Designing an antibody Fv against ribosomal protein uL23

The target is large ribosomal subunit protein uL23 from Phycisphaeraceae: MLDATQIIKRPIITEKTTWEAGSRNRYAFEIHKDATKPQVAASIAKLYGVRVESVATMNRKGEAKRNRYGTTTTPTVKRAIVQLHAEDSIDLY

The starting Fv, with heavy and light chains each numbered sequentially: VH: QVQLQQPGAELVKPGTSMKLSCKASGYTYKSYSFHWVKQRPGQGLEWIGMIKHSNGITKYNENFKSKATLTVDKSSSTAYMQFSSLTSEDSAVYYCVREGPPSFPPGEPLEYWGQGTTLTVSS VL: DIVLTQSPASLAVSLGQRATISCRASESVSLFDVQPLHWYQQKPGQPPKLLIFRASNLASGIPVRFSGSGSRTDFTLTINPVEADDVATYYCHQSDVDSETFGSGTKLEIK

The two are predicted to dock like this:
Amino acid sequence: MLDATQIIKRPIITEKTTWEAGSRNRYAFEIHKDATKPQVAASIAKLYGVRVESVATMNRKGEAKRNRYGTTTTPTVKRAIVQLHAEDSIDLY
Amino acid sequence: QVQLQQPGAELVKPGTSMKLSCKASGYTYKSYSFHWVKQRPGQGLEWIGMIKHSNGITKYNENFKSKATLTVDKSSSTAYMQFSSLTSEDSAVYYCVREGPPSFPPGEPLEYWGQGTTLTVSS
Amino acid sequence: DIVLTQSPASLAVSLGQRATISCRASESVSLFDVQPLHWYQQKPGQPPKLLIFRASNLASGIPVRFSGSGSRTDFTLTINPVEADDVATYYCHQSDVDSETFGSGTKLEIK
Repeated sequence: MLDATQIIKRPIITEKTTWEAGSRNRYAFEIHKDATKPQVAASIAKLYGVRVESVATMNRKGEAKRNRYGTTTTPTVKRAIVQLHAEDSIDLY
Repeated sequence: QVQLQQPGAELVKPGTSMKLSCKASGYTYKSYSFHWVKQRPGQGLEWIGMIKHSNGITKYNENFKSKATLTVDKSSSTAYMQFSSLTSEDSAVYYCVREGPPSFPPGEPLEYWGQGTTLTVSS
Repeated sequence: DIVLTQSPASLAVSLGQRATISCRASESVSLFDVQPLHWYQQKPGQPPKLLIFRASNLASGIPVRFSGSGSRTDFTLTINPVEADDVATYYCHQSDVDSETFGSGTKLEIK
């Protein structure tokens, strides 16, 4: 059974996700490969004391890396986009 | 900069209810929590619970769920702790406290402390 | 709840020497590979003051003679060298997302 710290791995902080957080109240996280939308919602609510309106999940293909022995691929990463209630926010600094 | 104002002392009779206040100022984050900590004379510190300023979400130490109710007035940045049915065991100093700046991961220290309210429950 | 056991309960140390205070947790204190275990100093009649946060980080304005170490269940506050101003009671504290707890305290005196 996965707890909140196993479901949510880390925030994804880029110029785009920072803009989405400020403009749309949407937050991106890397999540466990087996995490479900309800698990993500409950975990974020527990970790940050916020109300989650919706969650979208997606898998991202690993990146191909070239080295002297050929091409390797990094692991597939599961992500979640978490929409918060308008009155709530998460400070990720 | 961050200031937490609490009444210095309160004297009450057993069996009554009472509300302690804590007014915050100097804070620039749009979301923060108030924590409450109990210290009986000559004793250690006990965490009572916390309330989030922006949305009123609370967490309580199980030992205090039936004793204390936390509320917040968002417009005045004032937190309240209401006691049910006071006894002499409730005589203590009660600190309101704010955690340090939010970050990832959560689990912030208790950085800004009020001076505490000395509550005396005496017949 | 995570129980924090401090040892010793009291400690007498000569000026200029090292003081070592232990905090042992009943369960691992870890959140995303960070240890939310904090140390406070409290002098009589005053609120606690933050010394060390997240096991090893020195709080603003605190002298470098205070340091923290440890992980998971075993944490240590070190004062080296001990000065007269350090006479106080010291508390460890963990800030789990569900519930927070304090250690029982360690009283430091100068011998």

Every structure and binding effect described here is a computational prediction, not a measurement.

1. Problem: Heavy K52 in CDR-H2 hydrogen-bonds to the backbone of target Y48, and light F32 in CDR-L1 rests on target T5, I8, K9 and L47. Is the mutant with heavy K52->F and light F32->Q likely to gain or lose affinity? Solution: It is predicted to gain greatly and becomes the working design. Heavy F52 packs against target Y48 and G49, while light Q32 hydrogen-bonds to the backbone of target T5, I8 and K9. A ring plausibly suits the flat surface at glycine, and an amide suits exposed backbone, but the swaps share the credit.

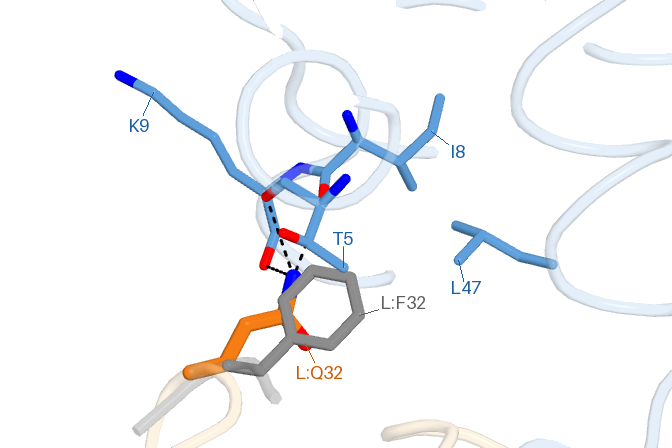
Light F32->Q beside target T5, I8, K9 and L47, with the old side chain gray, the new one orange and the target blue. Throughout, dashed lines are the polar contacts of just the one model drawn; the text follows the consensus of the predictions, so the two can differ.

2. Problem: Heavy N55 in CDR-H2 touches target G49 and hydrogen-bonds to the backbone of A45 and V50. Heavy P102 in CDR-H3 touches target Y48 and shares a backbone hydrogen bond with D91. Would heavy N55->Y with P102->W bind more strongly or more weakly? Solution: Far more weakly, by prediction. No reliable pose emerges; two large rings may not fit where compact residues approach the target backbone.

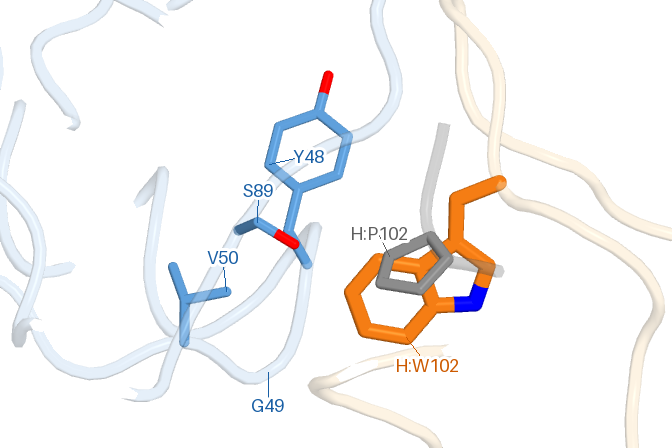
Heavy P102->W overlaid on the earlier pose, near target Y48, G49, V50 and S89.

3. Problem: Heavy F52 covers target Y48 and G49, and heavy S54 in CDR-H2 hydrogen-bonds to target R51 and D88. Would dropping heavy F52->L with S54->Q from the panel mean missing a better binder? Solution: No, predicted binding declines sharply. The placement is uncertain, so a lost flat ring and a longer polar side chain are only possible causes.

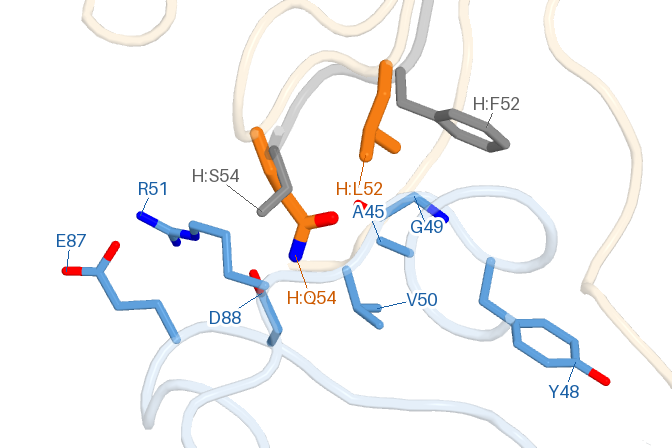
Heavy F52->L and S54->Q overlaid on the earlier pose, near target Y48, G49, R51 and D88.

4. Problem: Heavy F52 and S54 still meet target Y48, G49, R51 and D88. Predict the effect of heavy F52->V with S54->N on complex formation. Solution: It is predicted to be strongly disfavoured. The model settles on no trustworthy arrangement. Short, branched valine may cover too little of the surface under the ring.

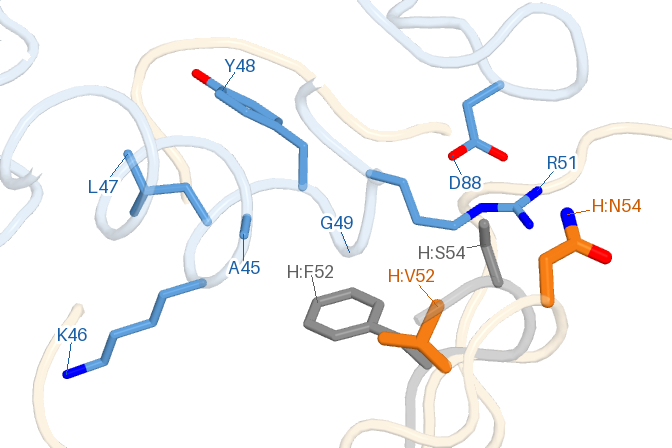
Heavy F52->V and S54->N overlaid on the earlier pose, near target Y48, G49, R51 and D88.

5. Problem: Heavy K30 in CDR-H1 hydrogen-bonds to the backbone of target A86 and lies against E87 and D88, while heavy S54 bonds to target R51 and D88. Assess whether heavy K30->Y with S54->H gains or loses affinity. Solution: A large loss is predicted, with no dependable pose. Removing a positive charge and adding two rings beside this acidic loop could be responsible.

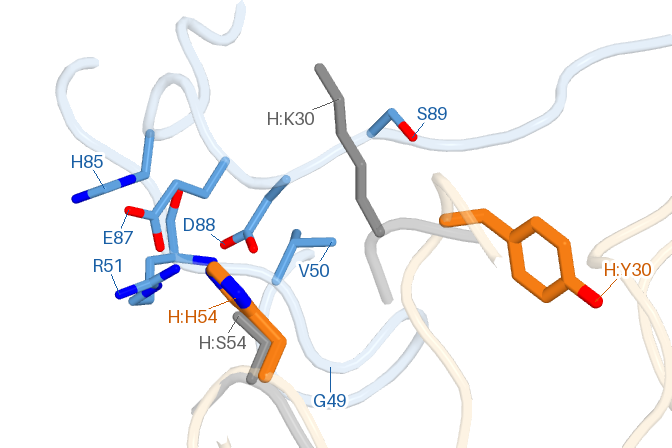
Heavy K30->Y and S54->H overlaid on the earlier pose, near target R51, E87 and D88.

6. Problem: Heavy F52 sits on target Y48 and G49, and heavy F104 in CDR-H3 on the target strand at K9, R10 and P11. Would you call heavy F52->N with F104->W a stronger or weaker binder? Solution: Much weaker in the model, which cannot place it reliably. One swap removes a ring and the other enlarges one, and either could spoil the fit.

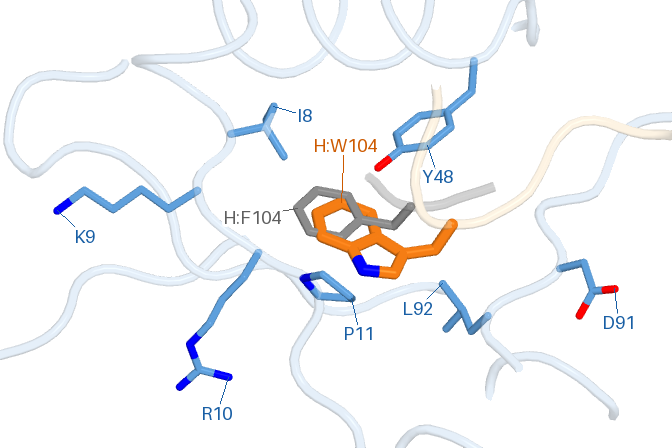
Heavy F104->W near target K9, R10, P11 and Y48.

7. Problem: Heavy S54 bridges target R51 and D88 with hydrogen bonds. Would leaving out the single swap heavy S54->N mean overlooking a better binder? Solution: No, predicted binding falls steeply. Heavy N54 keeps the bond to target D88 but loses R51, and the pose shifts. In this background, the larger side chain apparently cannot be accommodated without moving the Fv.

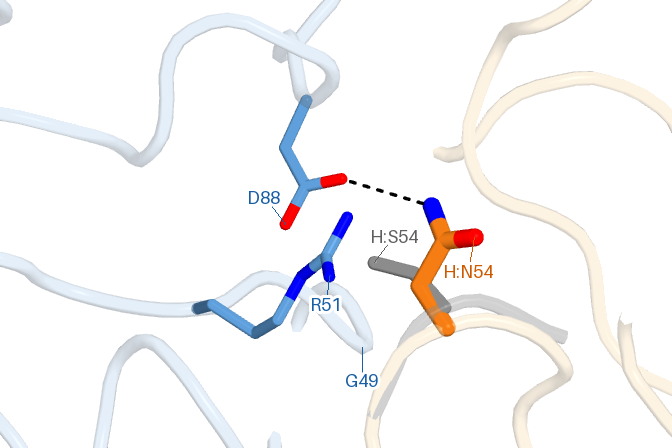
Heavy S54->N beside target G49, R51 and D88.

8. Problem: Light L31 in CDR-L1 leans on T5 in a target helix. Predict how light L31->I affects complex formation. Solution: It is predicted to be heavily disfavoured, and the pose becomes uncertain. The two residues are equal in size, so isoleucine's branching next to the backbone may be what disturbs the loop or its reach.

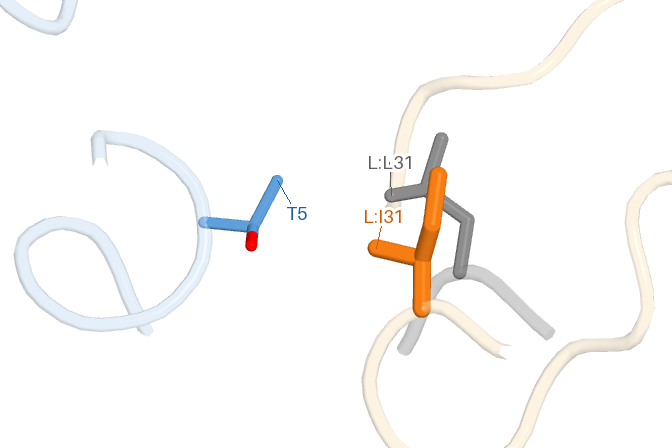
Light L31->I beside target T5.

9. Problem: Heavy P101 in CDR-H3 grazes target D91, and light Q32 bonds to the backbone of target T5, I8 and K9. Is heavy P101->N with light Q32->P likely to gain or lose affinity? Solution: It is predicted to lose. Heavy N101 packs against and hydrogen-bonds to target D91, but light P32 only brushes target K9. Proline cannot donate hydrogen bonds and may distort CDR-L1, outweighing the new contact.

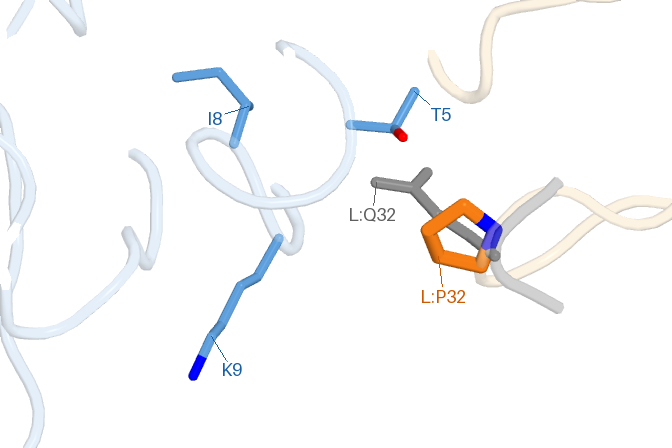
Light Q32->P beside target T5, I8 and K9.

10. Problem: Heavy E99 in CDR-H3 has no lasting contact with the target. Would heavy E99->A make a stronger or weaker binder? Solution: Stronger, by prediction, and it joins the working design. Heavy A99 makes no lasting contact either, so contacts do not explain the gain. Losing the charge might help the loop settle or ease its approach to acidic target residues.

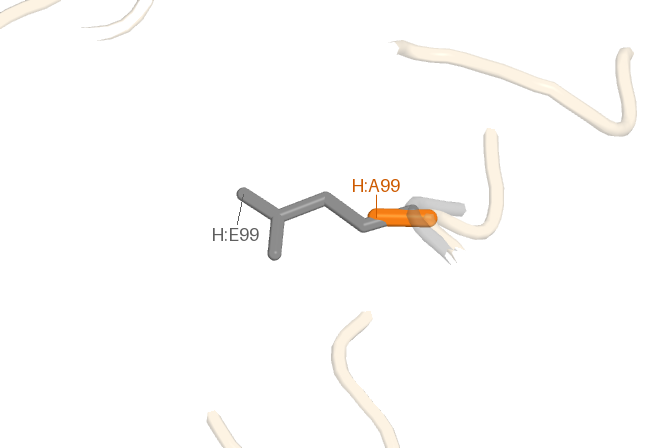
Heavy E99->A, with no target residue close enough to draw.

11. Problem: Heavy S31 in CDR-H1 hydrogen-bonds to the backbone of target S89, and heavy F52 covers target Y48 and G49. Would discarding heavy S31->V with F52->R cost us a better binder? Solution: No, it is expected to bind far less well. Heavy V31 only skims target E87 and S89, while heavy R52 bonds to the backbone of target Y48 and G49. Those polar bonds may be a poor exchange for aromatic packing.

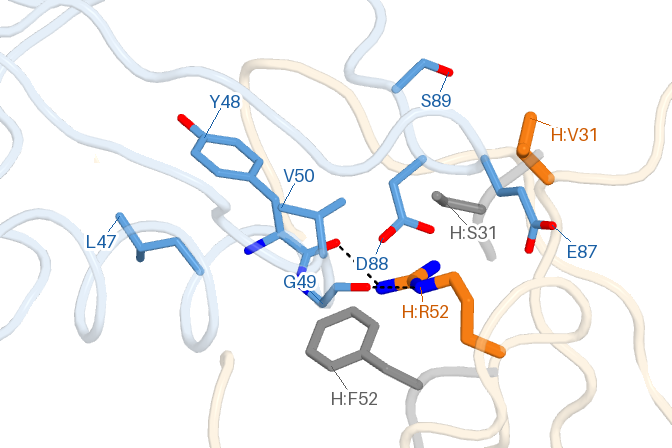
Heavy S31->V and F52->R near target Y48, G49, E87 and S89.

12. Problem: Heavy F52 lies on target Y48 and G49, and heavy I57 in CDR-H2 on target A45. What does heavy F52->W with I57->F do to complex formation? Solution: It is predicted to be disfavoured. Heavy W52 keeps the packing and adds a bond to the backbone of target K46, while heavy F57 moves from target A45 to K46. The extra contact does not pay off, perhaps because two enlarged side chains crowd the helix end.

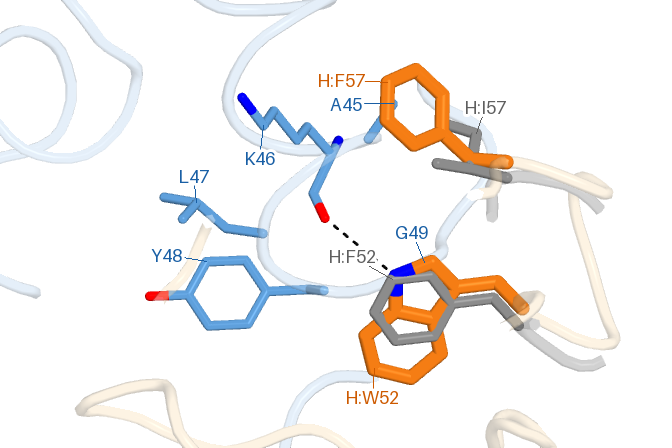
Heavy F52->W and I57->F near target A45, K46, Y48 and G49.

13. Problem: Heavy F52 contacts target Y48 and G49, and heavy S103 in CDR-H3 contacts target D91. Assess the affinity of heavy F52->M with S103->F. Solution: It is predicted to drop substantially. Both new residues keep the same partners, so the contacts say little. Flexible methionine may pack less firmly, or phenylalanine may shield the target's aspartate from water.

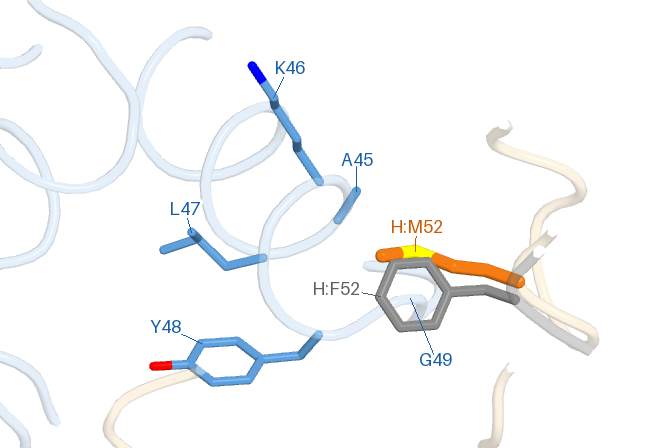
Heavy F52->M near target L47, Y48 and G49.

14. Problem: Heavy S31 bonds to the backbone of target S89. Heavy N55 bonds to that of target A45 and V50 and packs against G49 and V50. Is heavy S31->R with N55->L stronger or weaker? Solution: Far weaker, as modelled. Heavy R31 touches and hydrogen-bonds to target S89, while heavy L55 lies against target G49, V50 and R51. Leucine cannot replace the amide's hydrogen bonds, a plausible source of the loss.

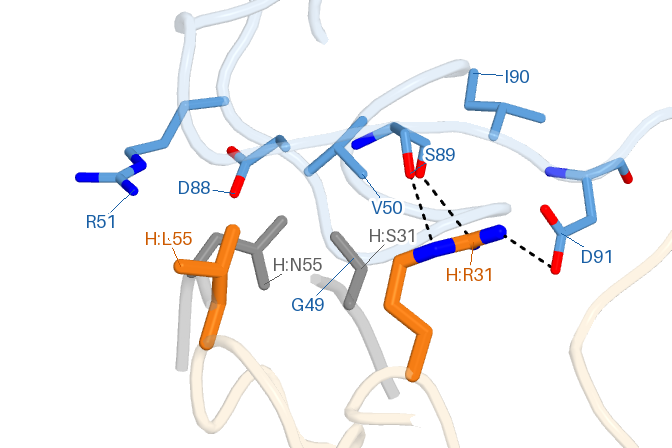
Heavy S31->R and N55->L near target G49, V50, R51 and S89.

15. Problem: Heavy S31 has its hydrogen bond to the backbone of target S89. Would omitting heavy S31->I mean missing a better binder? Solution: No, it is predicted to bind about the same, and the working design stays. Heavy I31 finds no steady partner, and heavy K30 leaves target E87 and D88. These contacts seem dispensable, which points suspicion in mutants 11 and 14 toward heavy positions 52 and 55.

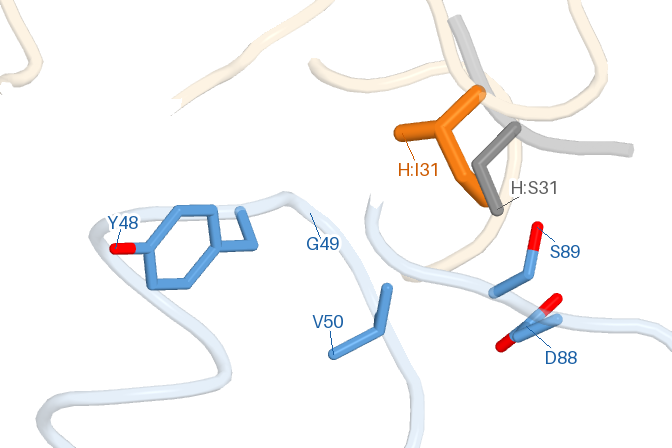
Heavy S31->I near target D88 and S89.

16. Problem: Heavy S54 bonds to target R51 and D88, and heavy F104 rests on target R10 and P11. Predict the effect of heavy S54->K with F104->Y on complex formation. Solution: It is predicted to be strongly disfavoured. Heavy K54 forms a salt bridge with target D88 and bonds to the backbone of E87, while heavy Y104 keeps the ring's partners. Contacts alone do not account for this; lysine near target R51, or a poorly placed hydroxyl, could be costly.

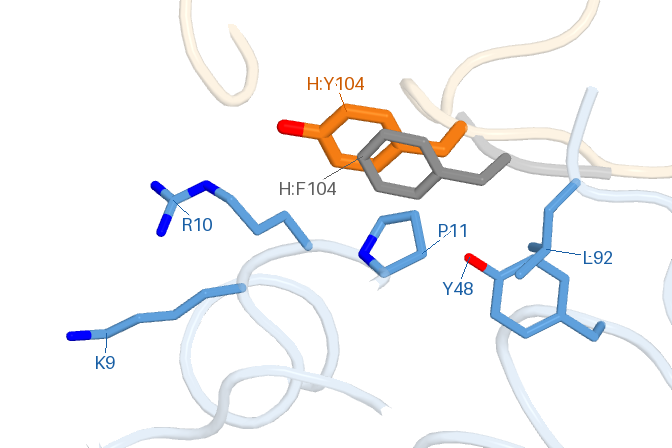
Heavy F104->Y near target K9, R10 and P11.

17. Problem: Heavy P101 packs against target D91, while light Q32 now touches target T5 and bonds to the backbone of I8. Does heavy P101->L with light Q32->E gain or lose affinity? Solution: Neither; predicted affinity roughly holds, and the swaps are not kept. Heavy L101 stays on target D91, and light E32 just reaches target K9 and R10. Attraction to those basic residues, or new packing by heavy P106 and light V97, may offset the lost bond.

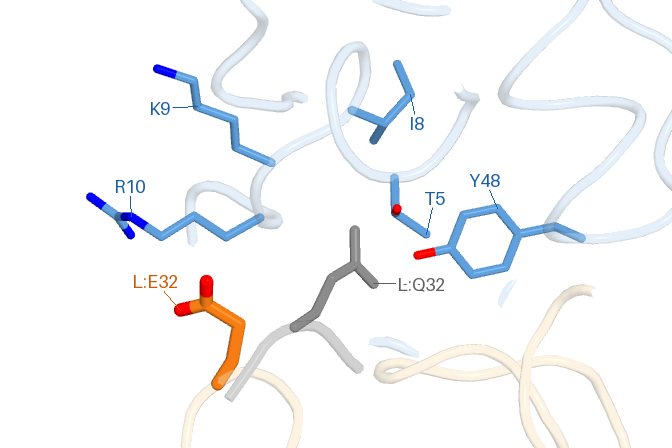
Light Q32->E near target T5, I8, K9 and R10.

18. Problem: Heavy S54 bonds to target R51 and D88, and light L31 touches target T5. Would heavy S54->N with light L31->Y bind more strongly or more weakly? Solution: More strongly, by prediction, so both swaps enter the working design. Heavy N54 packs against and bonds to target D88. Light Y31 keeps target T5 and adds a bond to the backbone of I8, which may steady CDR-L1. Heavy S54->N alone fared badly in mutant 7, making tyrosine the tempting explanation, but it is never tested alone and heavy A99 is now present too.

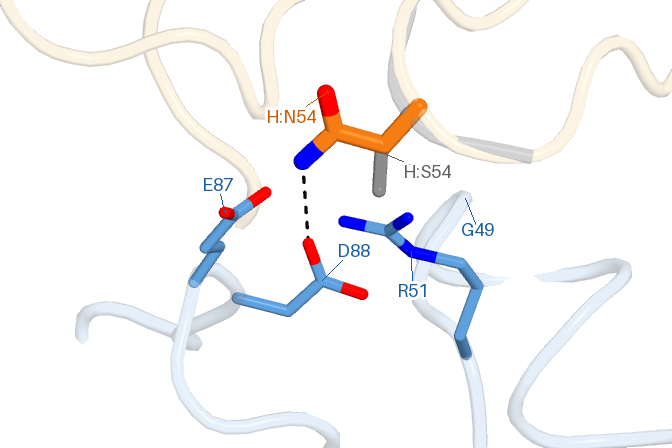
Heavy S54->N beside target G49, R51, E87 and D88.

The best design overall carries heavy K52->F, S54->N and E99->A with light L31->Y and F32->Q. It is predicted to bind far better than the start, with a confidently modelled interface.

Its sequence is: VH: QVQLQQPGAELVKPGTSMKLSCKASGYTYKSYSFHWVKQRPGQGLEWIGMIFHNNGITKYNENFKSKATLTVDKSSSTAYMQFSSLTSEDSAVYYCVRAGPPSFPPGEPLEYWGQGTTLTVSS VL: DIVLTQSPASLAVSLGQRATISCRASESVSYQDVQPLHWYQQKPGQPPKLLIFRASNLASGIPVRFSGSGSRTDFTLTINPVEADDVATYYCHQSDVDSETFGSGTKLEIK

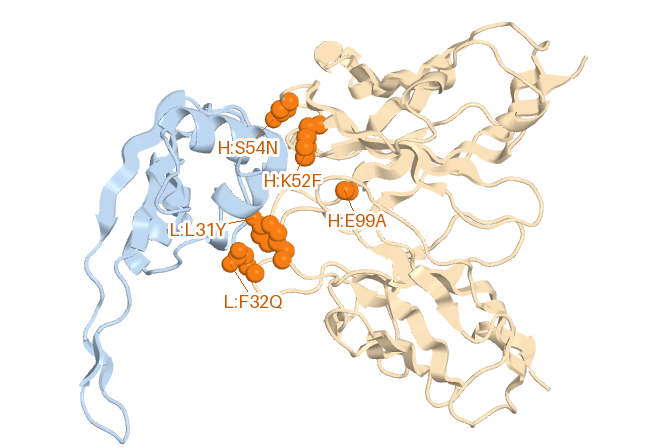
The final complex, with the target pale blue, the binder pale orange and side chains that differ from the start as orange spheres.

Around target A45 to V50, the predictions favor phenylalanine at heavy 52, covering Y48 and G49, and asparagine at heavy 55, bonding to backbone. Every replacement of these two loses ground, though always alongside another swap. Heavy I57, P102 and P106 and light V97 supply further packing here, and light D98 pairs with target K46.

Along target T5 to P11, they favor side chains that both pack and hydrogen-bond, as light Y31 and Q32 do, with heavy F104 on target R10 and P11. At target D88, a small polar residue at heavy 54 does best, asparagine only in the right company. Target D91 meets the backbone of heavy P102 and the small heavy S103, while heavy 99, away from the target, prefers alanine to glutamate.

The predictions argue against isoleucine at light 31 and, less cleanly because the swaps are paired, against proline at light 32, long or bulky residues at heavy 54, and new or larger rings at heavy 102 to 104. An added hydrogen bond or salt bridge does not by itself promise better predicted binding.